Mutational analysis of a minibinder designed against a Dyadobacter ester cyclase

The starting design was a helical minibinder of 91 residues, modelled with its first and third helices against an ester cyclase from Dyadobacter, possibly one domain of the full protein. None of the binders was made or assayed, and all structures and effects on binding are computed.

Target sequence: MENLNQQCAVGFIEDIWNMGRFEKLSNYLHADFRDHSLPKFCQNRFGLILYLKAVKKELRHHTSIEELTCEGELVVIRFSLLSSRRDSQQDEKSVVRGYRYLRMRENKIIDHWEMIQSIKPCAPSDASLALAS

Starting design: NKKILLPMAEEFLEELKELANKYEPRLSKKQREEIEEIIEEEENIVEEVEKSEEDDDDDDEDDDEKMEKIYKKMMELWLRVKIIILLHLIN

The binder's first helix lay against the target loop from Pro39 to Phe41. Its third helix ran from that loop along the target helix bearing Leu50, Tyr51 and Ala54, and on toward the target's Ile116 and Ile119. The binder's Glu76 and Lys82 formed salt bridges with the target's Lys57 and Glu114, respectively. Each mutant was built from the current lead, initially this design, and compared with it.

The first mutant had alanine in place of Glu11, which grazed the target's Lys40, and tyrosine in place of Leu86, which rested on the target's Ile116. The pair was predicted to be neutral and was not kept. Ala11 made no lasting contact, while Tyr86 still met Ile116, so the larger ring apparently added little.

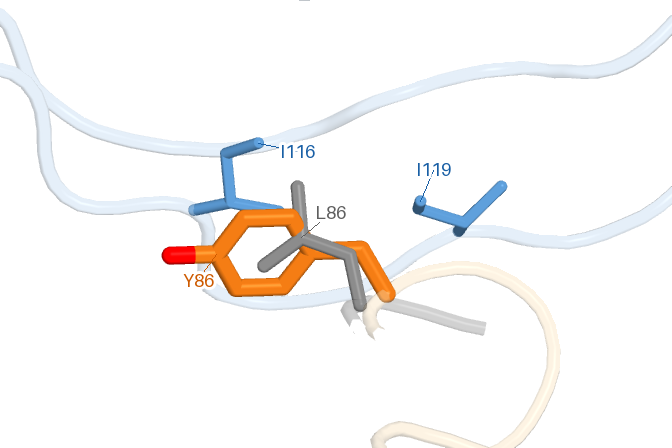
Tyrosine in place of Leu86 near Ile116 and Ile119, with the old side chain gray, the new one orange and target residues blue. Each close-up shows one of several predicted models, with close polar atoms joined by dashes; the text follows the consensus of the predictions, so the two can differ.

Tyrosine in place of Leu86 was next combined with methionine in place of Phe12, whose ring lay against the target's Pro39 and Phe41. Predicted affinity decreased. Met12 kept both partners, and Tyr86 reached the target's Ile119 as well as Ile116. Since Tyr86 had been tolerated before, the likelier cause was position 12, where a flexible chain may fit proline and phenylalanine less well than a flat ring.

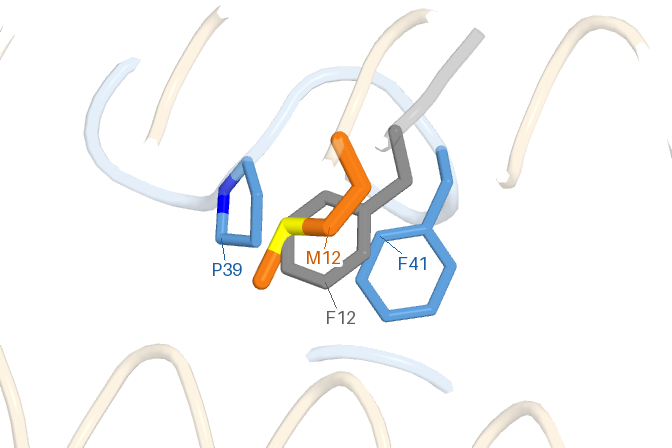
Methionine in place of Phe12, beside the target's Pro39 and Phe41.

The third mutant carried glutamine in place of Tyr71, which touched the target's Phe41, Cys42, Phe46 and Leu50, and phenylalanine in place of Trp78, which touched the target's Pro39 and Tyr51. It ranked better and became the current lead. Gln71 retained only Phe41, and Phe78 kept the tryptophan's partners. Elsewhere, the binder's Glu11 settled against the target's Lys40. Smaller side chains may have let the helix seat more comfortably, but the contacts did not explain the gain or assign it to either mutation.

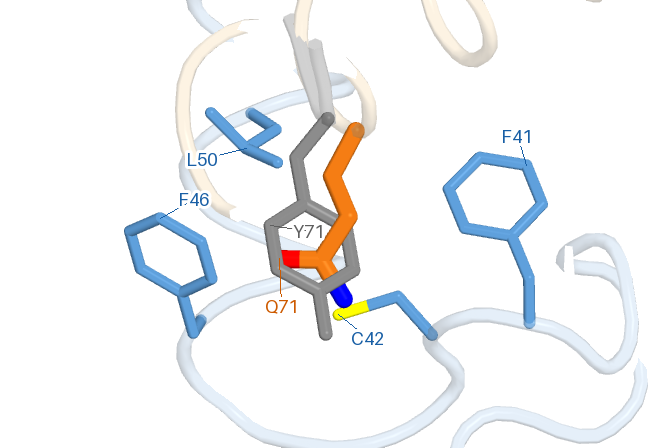
Glutamine in place of Tyr71, with the target's Phe41, Cys42, Phe46 and Leu50.

Aspartate was then put in place of both Glu15, which hydrogen-bonded to the backbone of the target's Lys40, and Glu76, the partner of the target's Lys57. The result was expected to be a weaker binder. Both interactions faded to glancing contact, although the binder's Glu11 gained a salt bridge to Lys40. Aspartate keeps the charge but is one carbon shorter, and reach may have mattered at one or both sites in this pose.

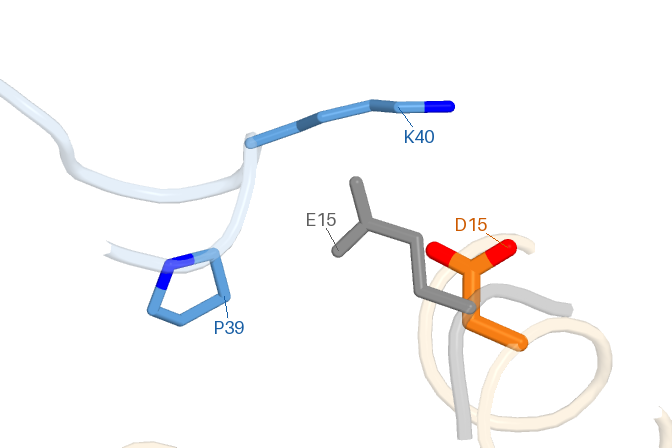
Aspartate in place of Glu15, near the target's Pro39 and Lys40.

The fifth mutant had alanine in place of Leu79, which contacted the target's Tyr51, Ala54, Val55 and Glu58, and isoleucine in place of Leu86, then against the target's Ile116 and Ile119. Predicted affinity increased, and this became the current lead, carrying Gln71 and Phe78 forward. The binder shifted on the target. Ala79 stayed against Tyr51 and Ala54, while Ile86 moved to the target's Leu81 and formed a backbone hydrogen bond with its Ser94. The binder's Ile83 gained the target's Glu58 and Leu59, and Phe78 gained its Leu38. Trimming position 79 plausibly let the helices approach more closely, though neither mutation was tried alone.

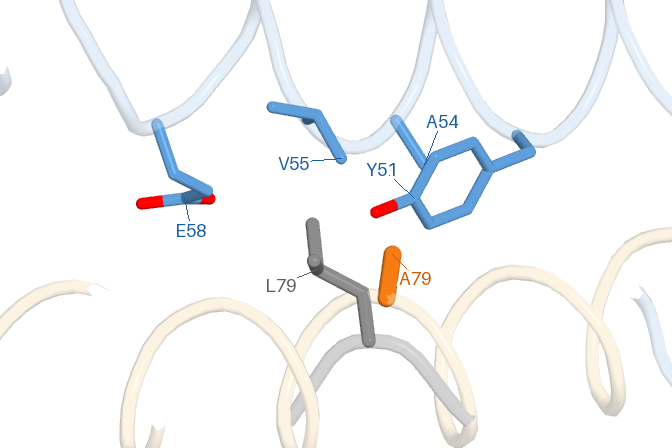
Alanine in place of Leu79, facing the target's Tyr51, Ala54, Val55 and Glu58.

In this lead, Glu11 formed a salt bridge with the target's Lys40, and Lys82 lay along the target's Tyr51 while pairing with its Glu114. Aspartate in place of Glu11 and methionine in place of Lys82 together left predicted affinity about the same, and the lead stood. Both salt bridges disappeared, but Met82 still touched Tyr51. These charge pairs may have contributed little, as is common where water competes for them.

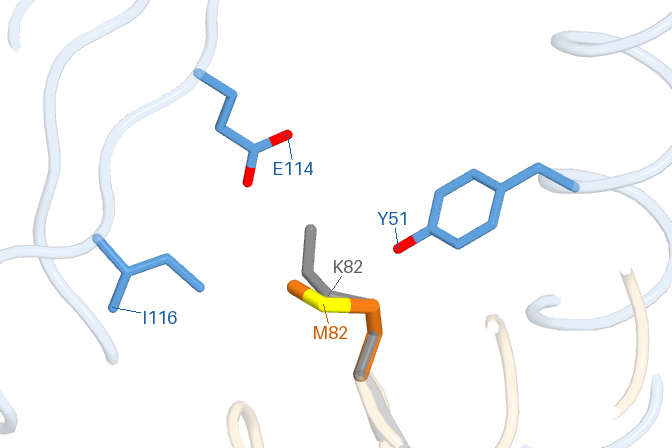
Methionine in place of Lys82, with the target's Tyr51, Glu114 and Ile116.

Aspartate in place of Glu11, the partner of the target's Lys40, was also tried with tyrosine in place of Met67, which had no regular contact with the target. The ranking was essentially unchanged. Neither new side chain engaged the target, again suggesting that the bridge to Lys40 was dispensable.

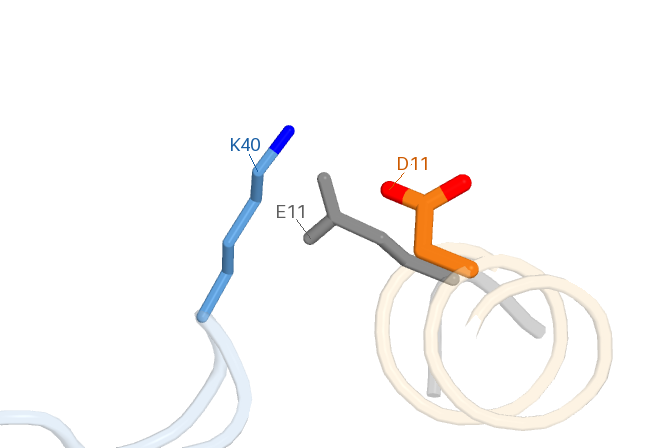
Aspartate in place of Glu11, near the target's Lys40.

The eighth mutant had serine in place of Glu15, still bonded to the backbone of the target's Lys40, and leucine in place of Glu68, now clear of the target. By the model, it was about as likely to bind as the lead. Ser15 touched the target's Pro39, and Leu68 its Phe46. The target's Phe41 exchanged the binder's Phe12, Gln71 and Met74 for Pro7 and Glu11, so gains and losses may have cancelled.

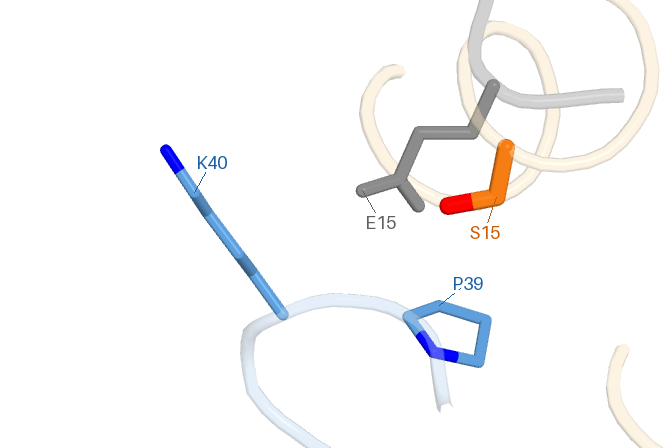
Serine in place of Glu15, beside the target's Pro39 and Lys40.

Serine was next put in place of Met75, which nestled among the target's Pro39, Phe41, Gly47, Leu50 and Tyr51, and valine in place of Phe78, which covered the target's Leu38, Pro39 and Tyr51. Predicted affinity fell sharply. The binder shifted, Ser75 reached only Leu50, and Val78 met Pro39, Phe41 and Tyr51 but lost Leu38. Shrinking these neighbouring side chains together probably left the hydrophobic centre of the interface underfilled.

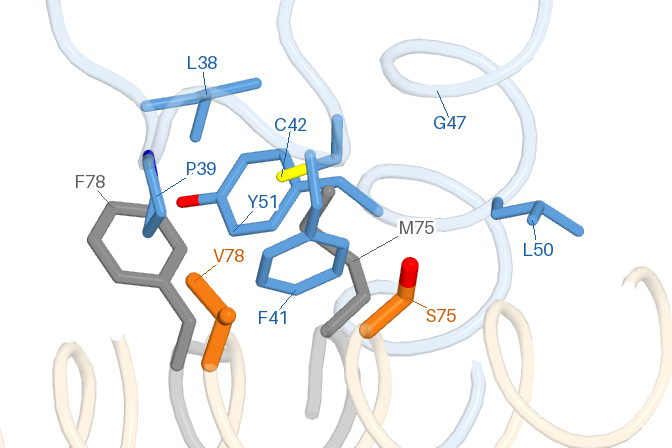
Serine in place of Met75 and valine in place of Phe78, among target residues including Leu38, Pro39, Phe41, Leu50 and Tyr51.

The tenth mutant had glutamate in place of Asn44, away from the target on the second helix, and tryptophan in place of Phe78, over the target's Leu38, Pro39 and Tyr51. It ranked level with the lead. Glu44 remained out of contact, and Trp78 held Pro39 and Tyr51. Either ring thus seemed acceptable, hinting that the third mutant's gain owed more to position 71, although the pose had since changed.

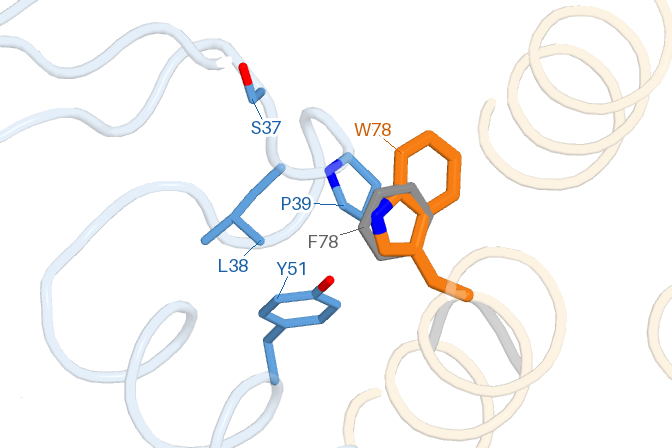
Tryptophan in place of Phe78, with the target's Ser37, Leu38, Pro39 and Tyr51.

Serine in place of Glu15, which held the target's Lys40, was then paired with alanine in place of Arg26, a loop residue skimming the target's Gln117 and Ser118. The combination was predicted to be neutral. Ala26 only brushed Ser118, while Ser15 again met the target's Pro39, with the same exchange of partners around its Phe41. That rearrangement therefore seemed to follow from position 15 and to cost little.

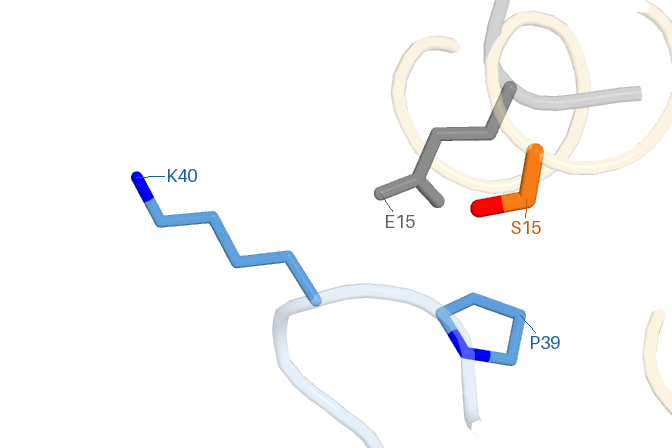
Serine in place of Glu15, shown with the target's Pro39 and Lys40.

The twelfth mutant carried glutamate in place of Met75, between the target's loop and helix, and leucine in place of Ile86, which touched the target's Leu81 and Ser94. These mutations were predicted to be deleterious. Glu75 contacted the target's Phe41, Cys42 and Gly47 and hydrogen-bonded to its Tyr51 backbone, but lost Pro39 and Leu50. Leu86 kept the Ser94 bond and traded Leu81 for the target's Val96. Placing a charge in a nonpolar pocket was the likelier penalty, though the leucine could have contributed.

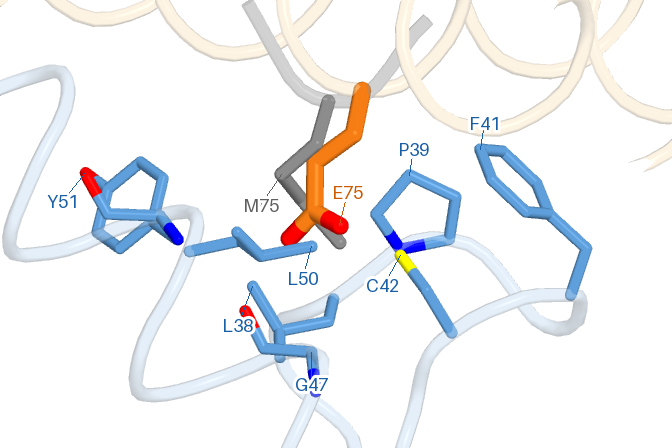
Glutamate in place of Met75, among target residues including Pro39, Phe41, Cys42, Gly47, Leu50 and Tyr51.

Lysine in place of Glu15, beside the target's Lys40, came next, with threonine in place of Gln71, which leaned on the target's Phe41. Predicted affinity hardly moved. Lys15 lay against the target's Pro39, and Thr71 made only light contact with its Cys42 and Leu50. Tolerance of a charge reversal suggested that this lead did not depend on an acid at position 15.

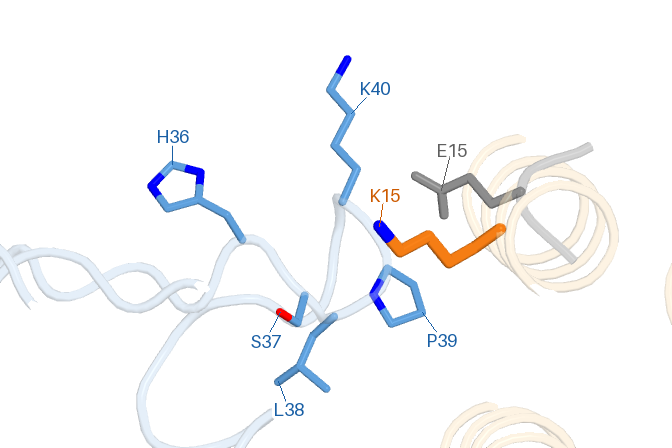
Lysine in place of Glu15, along the target's loop from His36 to Lys40.

The fourteenth mutant had lysine in place of Glu76, which now merely skirted the target's Ala54, and tyrosine in place of Phe78, over the target's Leu38, Pro39 and Tyr51. It was expected to be neither a stronger nor a weaker binder. Lys76 stayed peripheral. Tyr78 kept Pro39 and Tyr51 and hydrogen-bonded to the backbone of the target's Ser37, a bond that may only have repaid the cost of removing water from the hydroxyl.

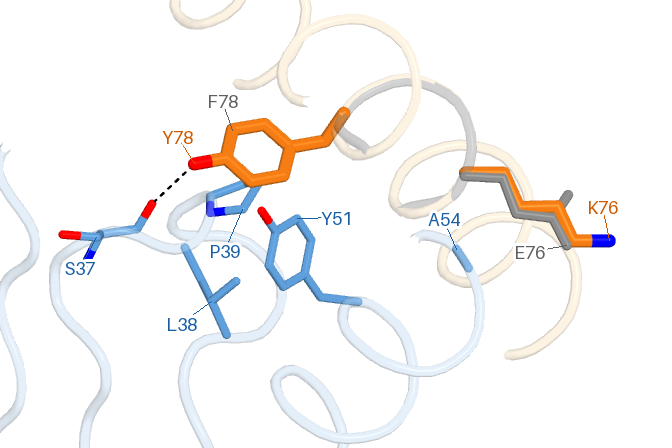
Tyrosine in place of Phe78 and lysine in place of Glu76, with the target's Ser37, Leu38, Pro39, Tyr51 and Ala54.

Phenylalanine was put in place of Arg26, at the fringe of the target's Gln117 and Ser118, and methionine in place of Gln71, against the target's Phe41. This mutant ranked much the same as the lead. Phe26 reached the target's Lys120 and Pro121, and Met71 added its Cys42 to Phe41. Extra nonpolar contact at these edges apparently brought little benefit.

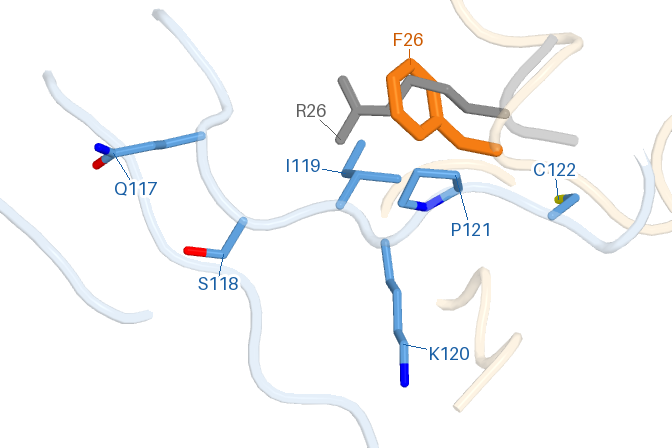
Phenylalanine in place of Arg26, beside the target's residues Gln117 to Cys122.

The sixteenth mutant combined lysine in place of Glu15, the partner of the target's Lys40, with serine in place of Ala79, which faced the target's Tyr51 and Ala54. By the model, it was less likely to bind. Lys15 again met the target's Pro39, and Ser79 kept the alanine's neighbours. Because Lys15 had been tolerated earlier, suspicion fell on the serine, whose hydroxyl was probably ill suited to a close, nonpolar contact.

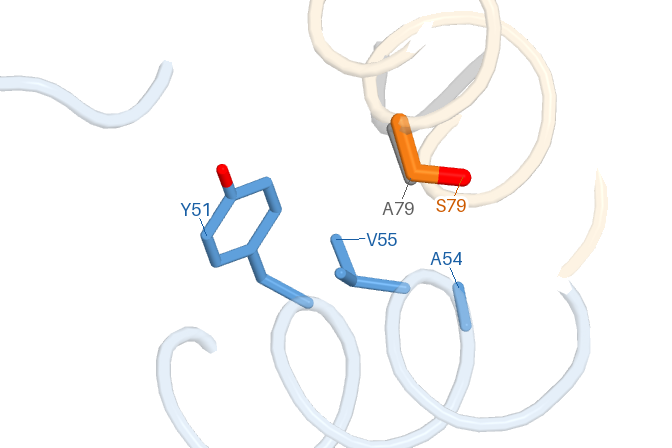
Serine in place of Ala79, facing the target's Tyr51, Ala54 and Val55.

Tryptophan in place of Phe12, against the target's Pro39 and Phe41, was paired with asparagine in place of Met75, which shared those partners and also reached the target's helix. The mutant ranked far worse. It could not be placed reliably on the target, so no new contacts could be read. A short polar residue at position 75 fitted the pattern of serine and glutamate there, but the bulky tryptophan may also have crowded the loop.

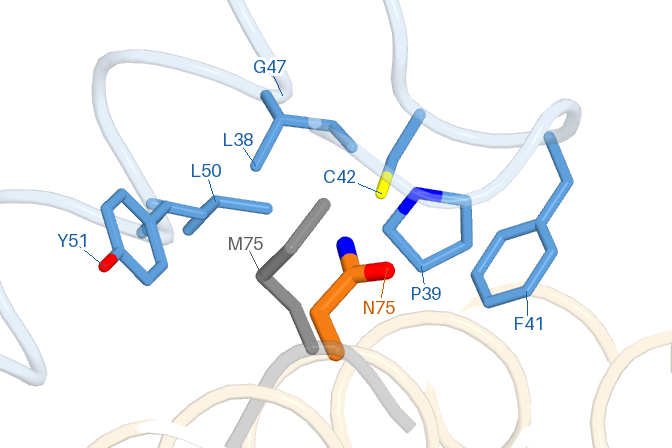
Asparagine in place of Met75, with target residues including Pro39, Phe41, Leu50 and Tyr51.

The best design overall was the fifth mutant, with glutamine in place of Tyr71, phenylalanine in place of Trp78, alanine in place of Leu79 and isoleucine in place of Leu86. It ranked better than the start, and its interface was predicted with confidence.

Final design: NKKILLPMAEEFLEELKELANKYEPRLSKKQREEIEEIIEEEENIVEEVEKSEEDDDDDDEDDDEKMEKIQKKMMELFARVKIIIILHLIN

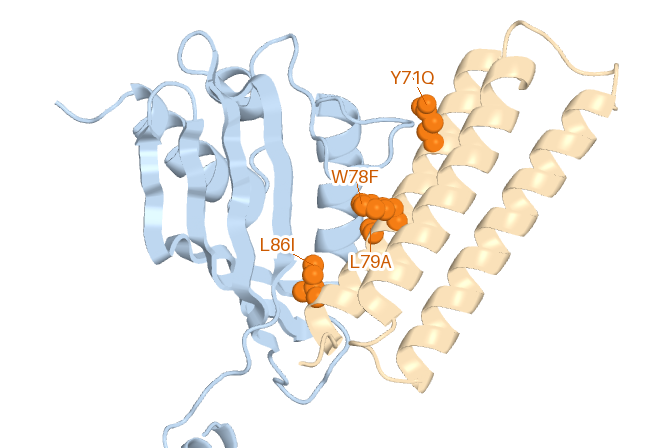
The final complex, with the target pale blue, the binder pale orange and the side chains that differ from the start as orange spheres.

Taken together, the predictions favored a hydrophobic centre against the target's Pro39, Phe41 and Tyr51, built from the binder's methionine at 75, phenylalanine at 12 and an aromatic ring at 78. They also favored alanine at 79, facing the target's Ala54, together with isoleucine at 86, in a pose that brought the binder's Ile83, Ile86 and Leu87 against the target's strands around Leu59, Leu81 and Ser94. Binder position 71 accepted glutamine, threonine or methionine, and charges at 11, 15, 76 and 82 appeared replaceable in the final pose. Although mutations were always tried in pairs, the predictions argued against polar or charged residues at 75, a hydroxyl at 79, methionine at 12, and shrinking 75 and 78 together.